Tuning a nanobody against an ACT domain from Intrasporangiaceae

The target is an ACT domain-containing protein from the bacterial family Intrasporangiaceae, and the sequence here may be just one domain of it. The binder is a 122-residue nanobody, numbered sequentially along its chain rather than by an antibody scheme.

Target sequence: MATRAFVVPGAAEGATVLEVRSRDRVGLLYDLGRCLAAAGLSVRSAHIATYAGQTLDTFYLTEPRGGQLSPGRVAATVAAVIDCCDG

Starting nanobody: EVQLQASGGGFVQPGGSLRLSCAASGATSDDGIMGWFRQAPGKEREFVSAILWIADPIHYYADSVKGRFTISRDNSKNTVYLQMNSLRAEDTATYYCAWADNRYSHAGFQYWGQGTQVTVSS

The site spans a target helix (Leu29 to Ala37), a neighboring strand (Ser42 to Ala49) and a loop (Arg25 to Gly27). At the start, nanobody residues 59, 61 and 63 make backbone hydrogen bonds with target Ala46 and Ile48, while all three CDRs reach target Tyr30 on the helix.

All structures here are modeled, and every verdict on binding is a prediction drawn from a computed interface score, not a measurement. Each trial mutates the best nanobody so far, the working design, and is compared with it.

1. Asn102→Pro/His106→Arg is predicted to bind more tightly and becomes the working design. In CDR3, Pro102 gives up the asparagine's hydrogen bond to target Tyr30 but still rests against it. His106 only grazed target Val26 and Asp31, whereas the longer, positive arginine forms a salt bridge with that aspartate, despite lying near the like-charged target Arg25. The bridge and a stiffer loop are both plausible contributors.

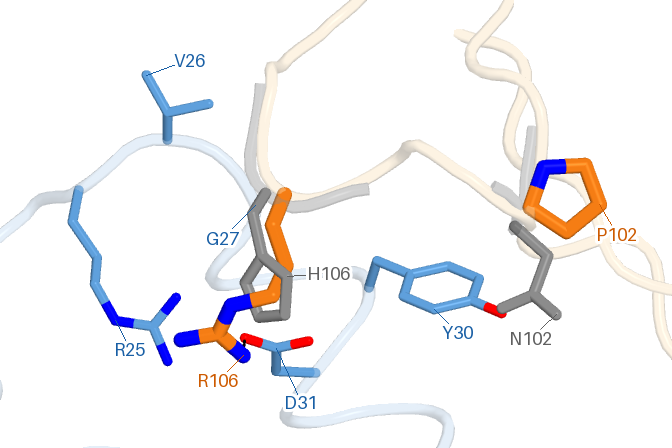
His106→Arg and Asn102→Pro near target Arg25, Tyr30 and Asp31, with old side chains gray, new ones orange and target residues blue. Each close-up shows one of several predicted models, with close polar atoms joined by dashes; some don't hold up in repeat predictions, and the text doesn't count them.

2. Ser105→Tyr/Arg106→Tyr is far inferior by the score, and no reliable binding pose emerges. Ser105 sat against target Tyr30, where a large ring may not fit, and a neutral tyrosine at 106 cannot replace the salt bridge to target Asp31.

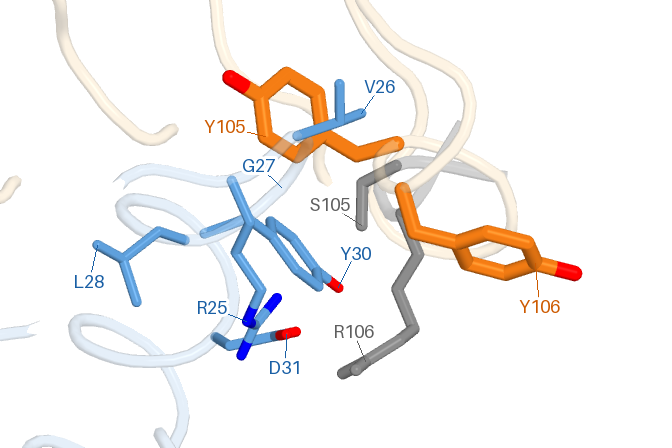
Ser105→Tyr and Arg106→Tyr, overlaid on the earlier pose, near target Arg25, Tyr30 and Asp31.

3. Arg106→Tyr/Ala107→Leu is predicted to bind much more weakly. The nanobody adopts a different pose, with Tyr106 against target Val7 and Val74. Ala107 had brushed target Val26, but Leu107 finds no lasting partner. Losing the salt bridge may help unseat CDR3, though the bulkier leucine could also be responsible.

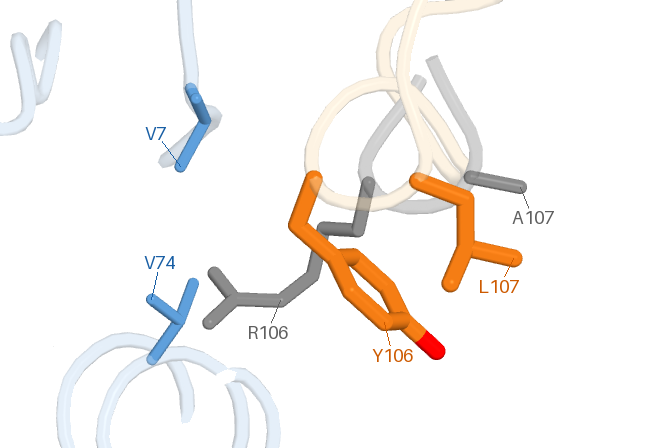
Arg106→Tyr and Ala107→Leu beside target Val7 and Val74, with the old binder superimposed on the new pose.

4. With Ile58→Leu/Ser105→Met, the score is far inferior and the model cannot place the nanobody with confidence. Ile58 in CDR2 lay on target Gly33 and Val43, between helix and strand. Leucine is equally hydrophobic but branches differently, and methionine needs more room than serine beside target Tyr30, so either could spoil the fit.

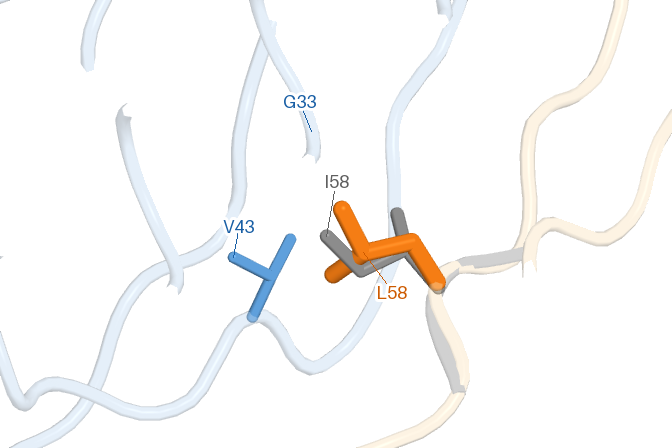
Ile58→Leu beside target Gly33 and Val43.

5. Asp56→Asn/Ala100→Leu/Ala107→Asp leaves predicted binding about the same, and the working design stays. Asp56's hydrogen bond to target Ser42 fades to a faint contact. Leu100 reaches target Tyr30, which alanine did not, and nanobody Ile33 settles against target Leu29. Position 107 only skims target Val26 either way. The added packing and the lost bond may cancel.

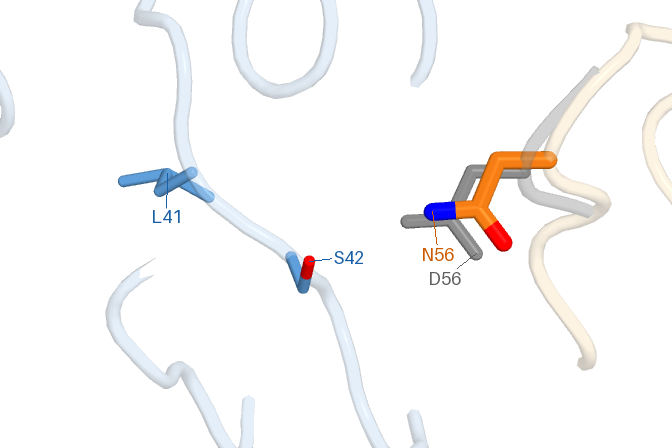
Asp56→Asn next to target Leu41 and Ser42.

6. Ile33→Phe/Leu52→Ile/Arg106→Lys is expected to bind far more weakly, with no dependable pose. Ile33 in CDR1 lightly touched target Leu29 and Tyr30, and Leu52 in CDR2 lay on target Tyr30 and Gly33, so the shapes facing the helix change considerably. Lysine keeps the charge at 106 but lacks arginine's broad hydrogen-bonding tip for target Asp31.

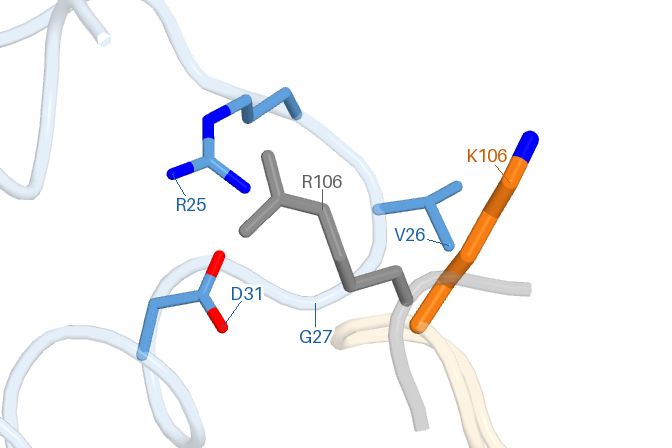
Arg106→Lys, overlaid on the earlier pose, near target Arg25, Val26 and Asp31.

7. Asp31→Met/His59→Asn/Ser105→Lys comes out far inferior by the score, without a convincing pose. The nanobody's own Asp31 had a salt bridge with target Arg34, which methionine cannot make. His59 bonded through its backbone to target Ala46, and lysine brings length and charge to the serine's place against target Tyr30. Any of these changes could matter.

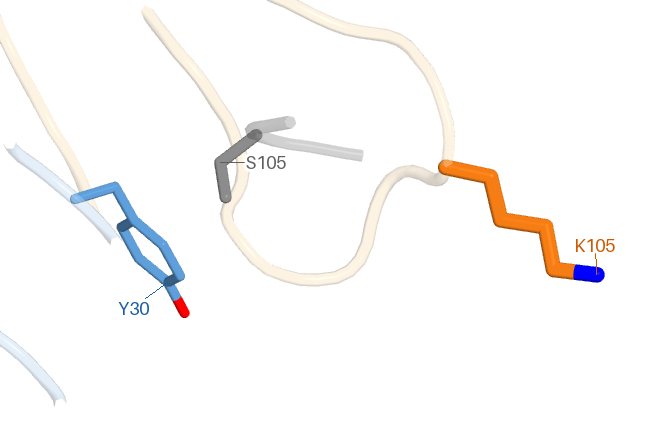
Ser105→Lys beside target Tyr30, with the variant placed on the earlier pose.

8. For Pro57→Glu/His59→Asp, predicted binding is much weaker and the pose is uncertain. Pro57 only grazed target Val43, and aspartate could in principle keep His59's backbone bond to target Ala46, so the contacts explain little. Removing the proline and adding negative charge near nanobody Asp56 may disturb the shape of CDR2.

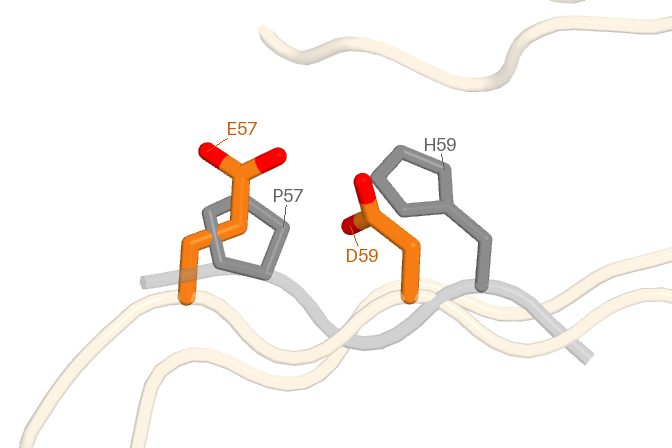
Pro57→Glu and His59→Asp, with no target residue near enough to be drawn.

9. Ile33→Leu/Ala100→Leu/Arg103→Ser is superior by the score and is carried forward as the working design. Leu33 lies properly against target Tyr30, which isoleucine only brushed, and Leu100 adds a contact with the same residue. Position 103 has no stable target contact before or after. Fuller hydrophobic cover of the tyrosine is a likely reason, but no mutation can be credited alone, and Leu100 was also part of the neutral trial 5.

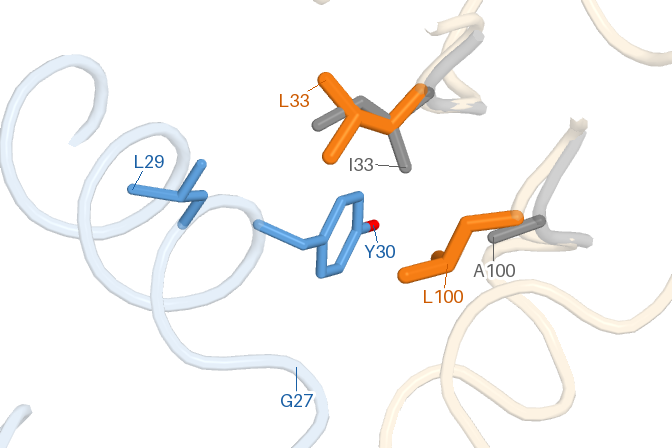
Ile33→Leu and Ala100→Leu around target Gly27, Leu29 and Tyr30.

10. Leu33→Tyr/His59→Arg/Arg106→Met is predicted to bind far more weakly, and no trustworthy pose is found. Tyrosine may crowd the space Leu33 fills beside target Tyr30. Arginine puts a long, charged side chain where the backbone pairs with target Ala46, and methionine removes the charge that target Asp31 paired with.

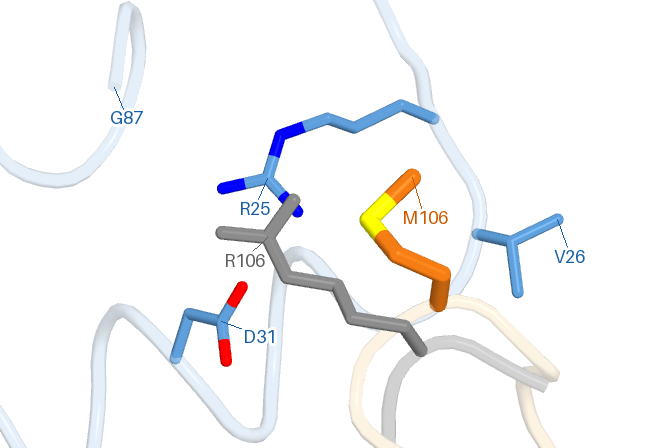
Arg106→Met, overlaid on the earlier pose, near target Arg25, Val26, Asp31 and Gly87.

11. Leu100→Phe/Arg106→Leu is inferior by the score. Phe100 keeps the contact with target Tyr30 and extends to target Val26 and Gly27. However, Leu106 has no lasting contact in place of the salt bridge, and nanobody Ser105 comes off target Tyr30. The wider hydrophobic footprint apparently does not make up for those losses.

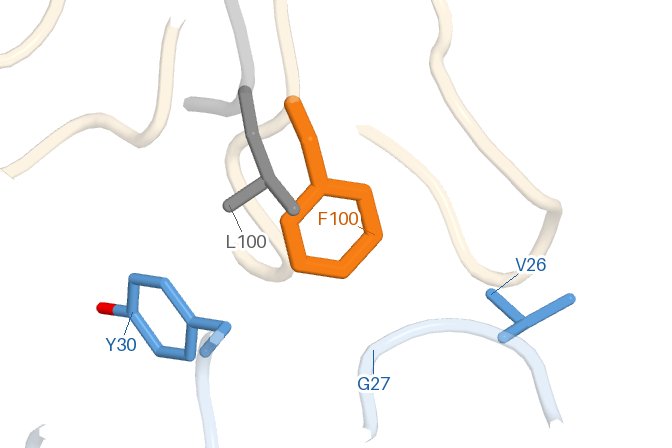
Leu100→Phe beside target Val26, Gly27 and Tyr30.

12. Ile54→Val/Asp56→Glu/Ile58→Pro is expected to bind much more weakly. Val54 rests on target Arg34, which Ile54 only skimmed, and Glu56 keeps the hydrogen bond to target Ser42. Pro58 holds target Val43 but loses target Gly33. Elsewhere, nanobody Asp31 gains a hydrogen bond and packing with target Tyr30, and Leu52 meets target Arg34, while Ser105 leaves the tyrosine and Arg106 loses its salt bridge. Reshaping CDR2 seems to shift the nanobody at the expense of CDR3.

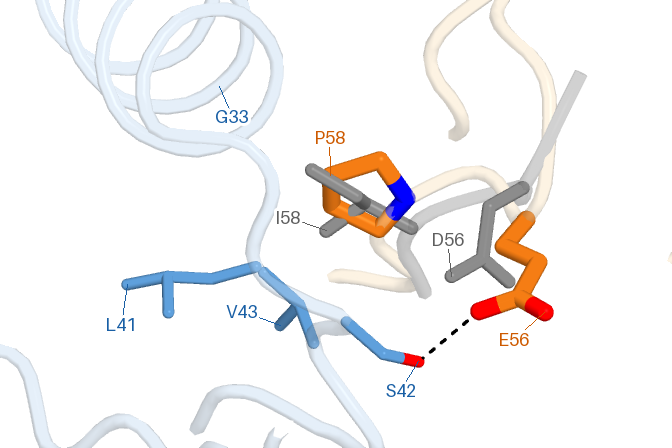
Ile58→Pro and Asp56→Glu near target Gly33, Leu41, Ser42 and Val43.

13. Under Leu52→Trp/Ile58→Val, the score is far inferior and the nanobody has no well-defined pose. Both original residues lay over target Gly33, whose lack of a side chain lets a partner come close to the helix. Tryptophan may be too large for that spot, while valine may leave a gap toward target Val43.

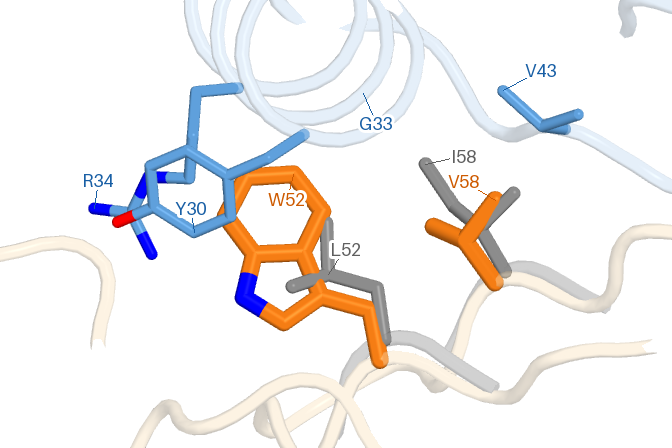
Leu52→Trp and Ile58→Val, overlaid on the earlier pose, near target Tyr30, Gly33, Arg34 and Val43.

14. Leu33→Val/Leu52→Ile/Arg106→Tyr gives much weaker predicted binding and no reliable pose. The leucines on target Tyr30 become side chains that branch right next to the backbone, which may follow the ring less well. The salt bridge to target Asp31 is also given up.

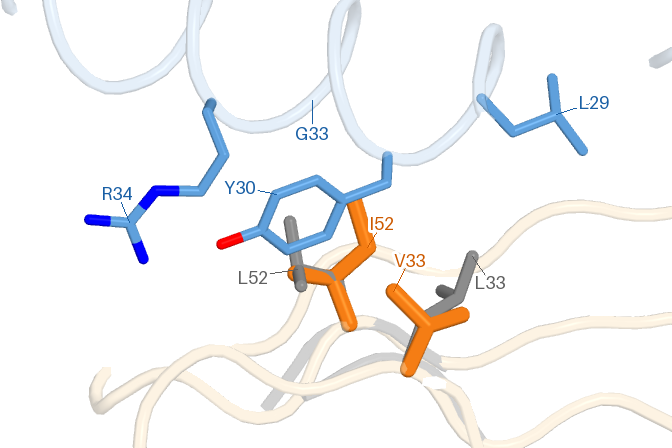
Leu52→Ile and Leu33→Val, overlaid on the earlier pose, near target Leu29, Tyr30, Gly33 and Arg34.

15. Leu33→Ile/Asp56→Asn is predicted to bind more weakly. Ile33 still contacts target Tyr30, and this time Asn56 keeps the hydrogen bond to target Ser42, so the contacts do not explain the drop. A poorer fit to the ring or a weaker bond from a neutral amide would each be consistent with trials 5 and 9.

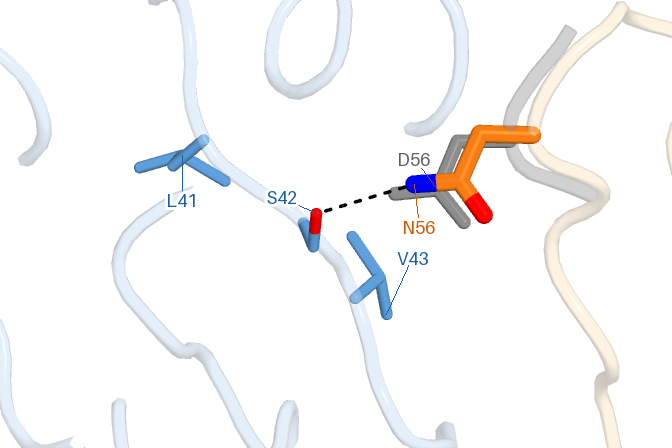
Asp56→Asn near target Leu41, Ser42 and Val43.

16. Leu52→Tyr/Leu100→Arg proves far inferior by the score, and the model settles on no clear pose. Both leucines gave target Tyr30 a nonpolar surface to lie on. A ring at 52 may clash with the helix, and arginine at 100 brings a charge that would be costly to bury.

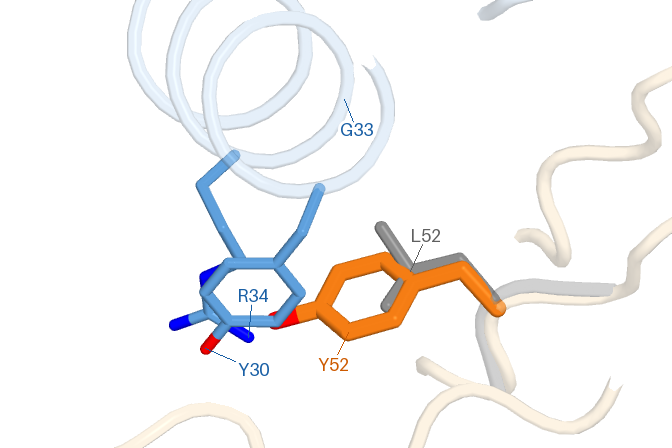
Leu52→Tyr, overlaid on the earlier pose, beside target Tyr30, Gly33 and Arg34.

17. Ile54→Tyr/His59→Ser/Arg106→Glu is expected to bind far more weakly and cannot be placed reliably. Ile54 only grazed target Arg34 and Ala37, and His59 bonded to target Ala46 through its backbone, so their roles are hard to read. Glutamate at 106 might suit target Arg25, but it should repel target Asp31, the arginine's former partner.

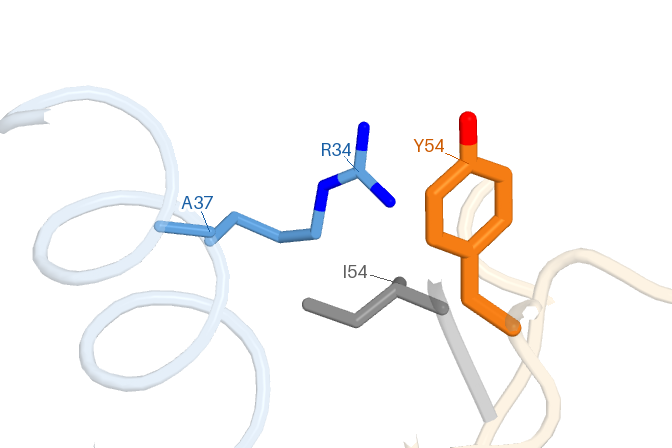
Ile54→Tyr, overlaid on the earlier pose, beside target Arg34 and Ala37.

18. With Leu52→Ile/Leu100→Phe, predicted binding is much weaker. Ile52 keeps target Tyr30 and Gly33 and adds target Arg34, which nanobody Ile54 now also meets. Phe100 again spreads onto target Val26 and Gly27, and nanobody Asp31 hydrogen bonds to and packs against target Tyr30. As in trial 11, Ser105 loses the tyrosine, suggesting that Phe100 displaces it. More contacts evidently need not mean a better fit.

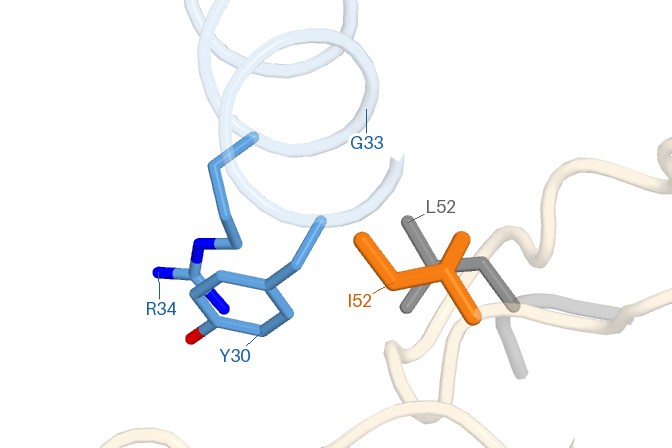
Leu52→Ile against target Tyr30, Gly33 and Arg34.

19. Leu33→Phe/Leu52→Asn/Ser105→Thr is far inferior by the score, with no credible pose. All three positions bordered target Tyr30. Phenylalanine adds bulk, asparagine makes a hydrophobic contact polar, and even threonine's extra methyl group may be unwelcome.

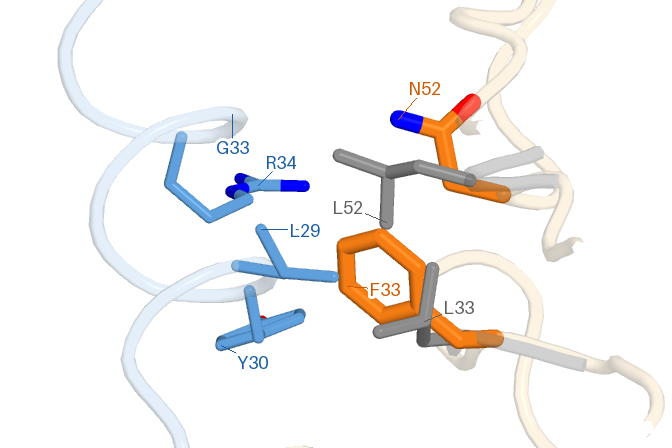
Leu33→Phe and Leu52→Asn, overlaid on the earlier pose, near target Leu29, Tyr30, Gly33 and Arg34.

The best design overall is the one from trial 9, carrying Ile33→Leu/Ala100→Leu/Asn102→Pro/Arg103→Ser/His106→Arg. It is predicted to bind far more tightly than the starting nanobody, and its interface is modeled with confidence.

Final nanobody: EVQLQASGGGFVQPGGSLRLSCAASGATSDDGLMGWFRQAPGKEREFVSAILWIADPIHYYADSVKGRFTISRDNSKNTVYLQMNSLRAEDTATYYCAWLDPSYSRAGFQYWGQGTQVTVSS

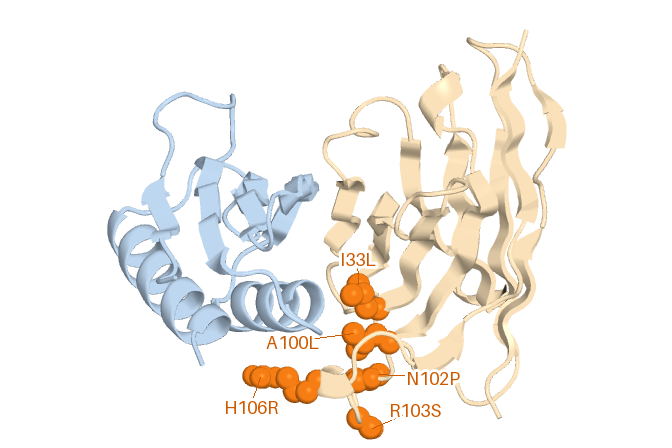
The whole final complex, with the target pale blue, the nanobody pale orange and the side chains that differ from the start as orange spheres.

So what does this target want? Since mutations always came in groups, the preferences at single positions are inferences. The predictions favor surrounding target Tyr30 with medium-sized nonpolar side chains, namely leucines at nanobody positions 33, 52 and 100, along with Pro102 and a small serine at 105. They also favor Arg106 for a salt bridge to target Asp31, even with target Arg25 nearby.

Along the strand, the favored arrangement has Asp56 bonding to target Ser42, Ile58 covering target Gly33 and Val43, and the backbones of His59, Tyr61 and Asp63 pairing with target Ala46 and Ile48. The framework, which was never varied, also contributes: Phe47 and Tyr60 lie on target Leu29 and Ile48, and Tyr61 and Lys66 on target His47.

The predictions argue against aromatic rings at nanobody positions 33, 52 and 100, anything larger than serine at 105, and giving up Arg106. Every variant that replaced Leu52, Ile58 or His59 fared far worse, including those with leucine and isoleucine swapped, so the models appear to favor exact shape here over hydrophobicity alone.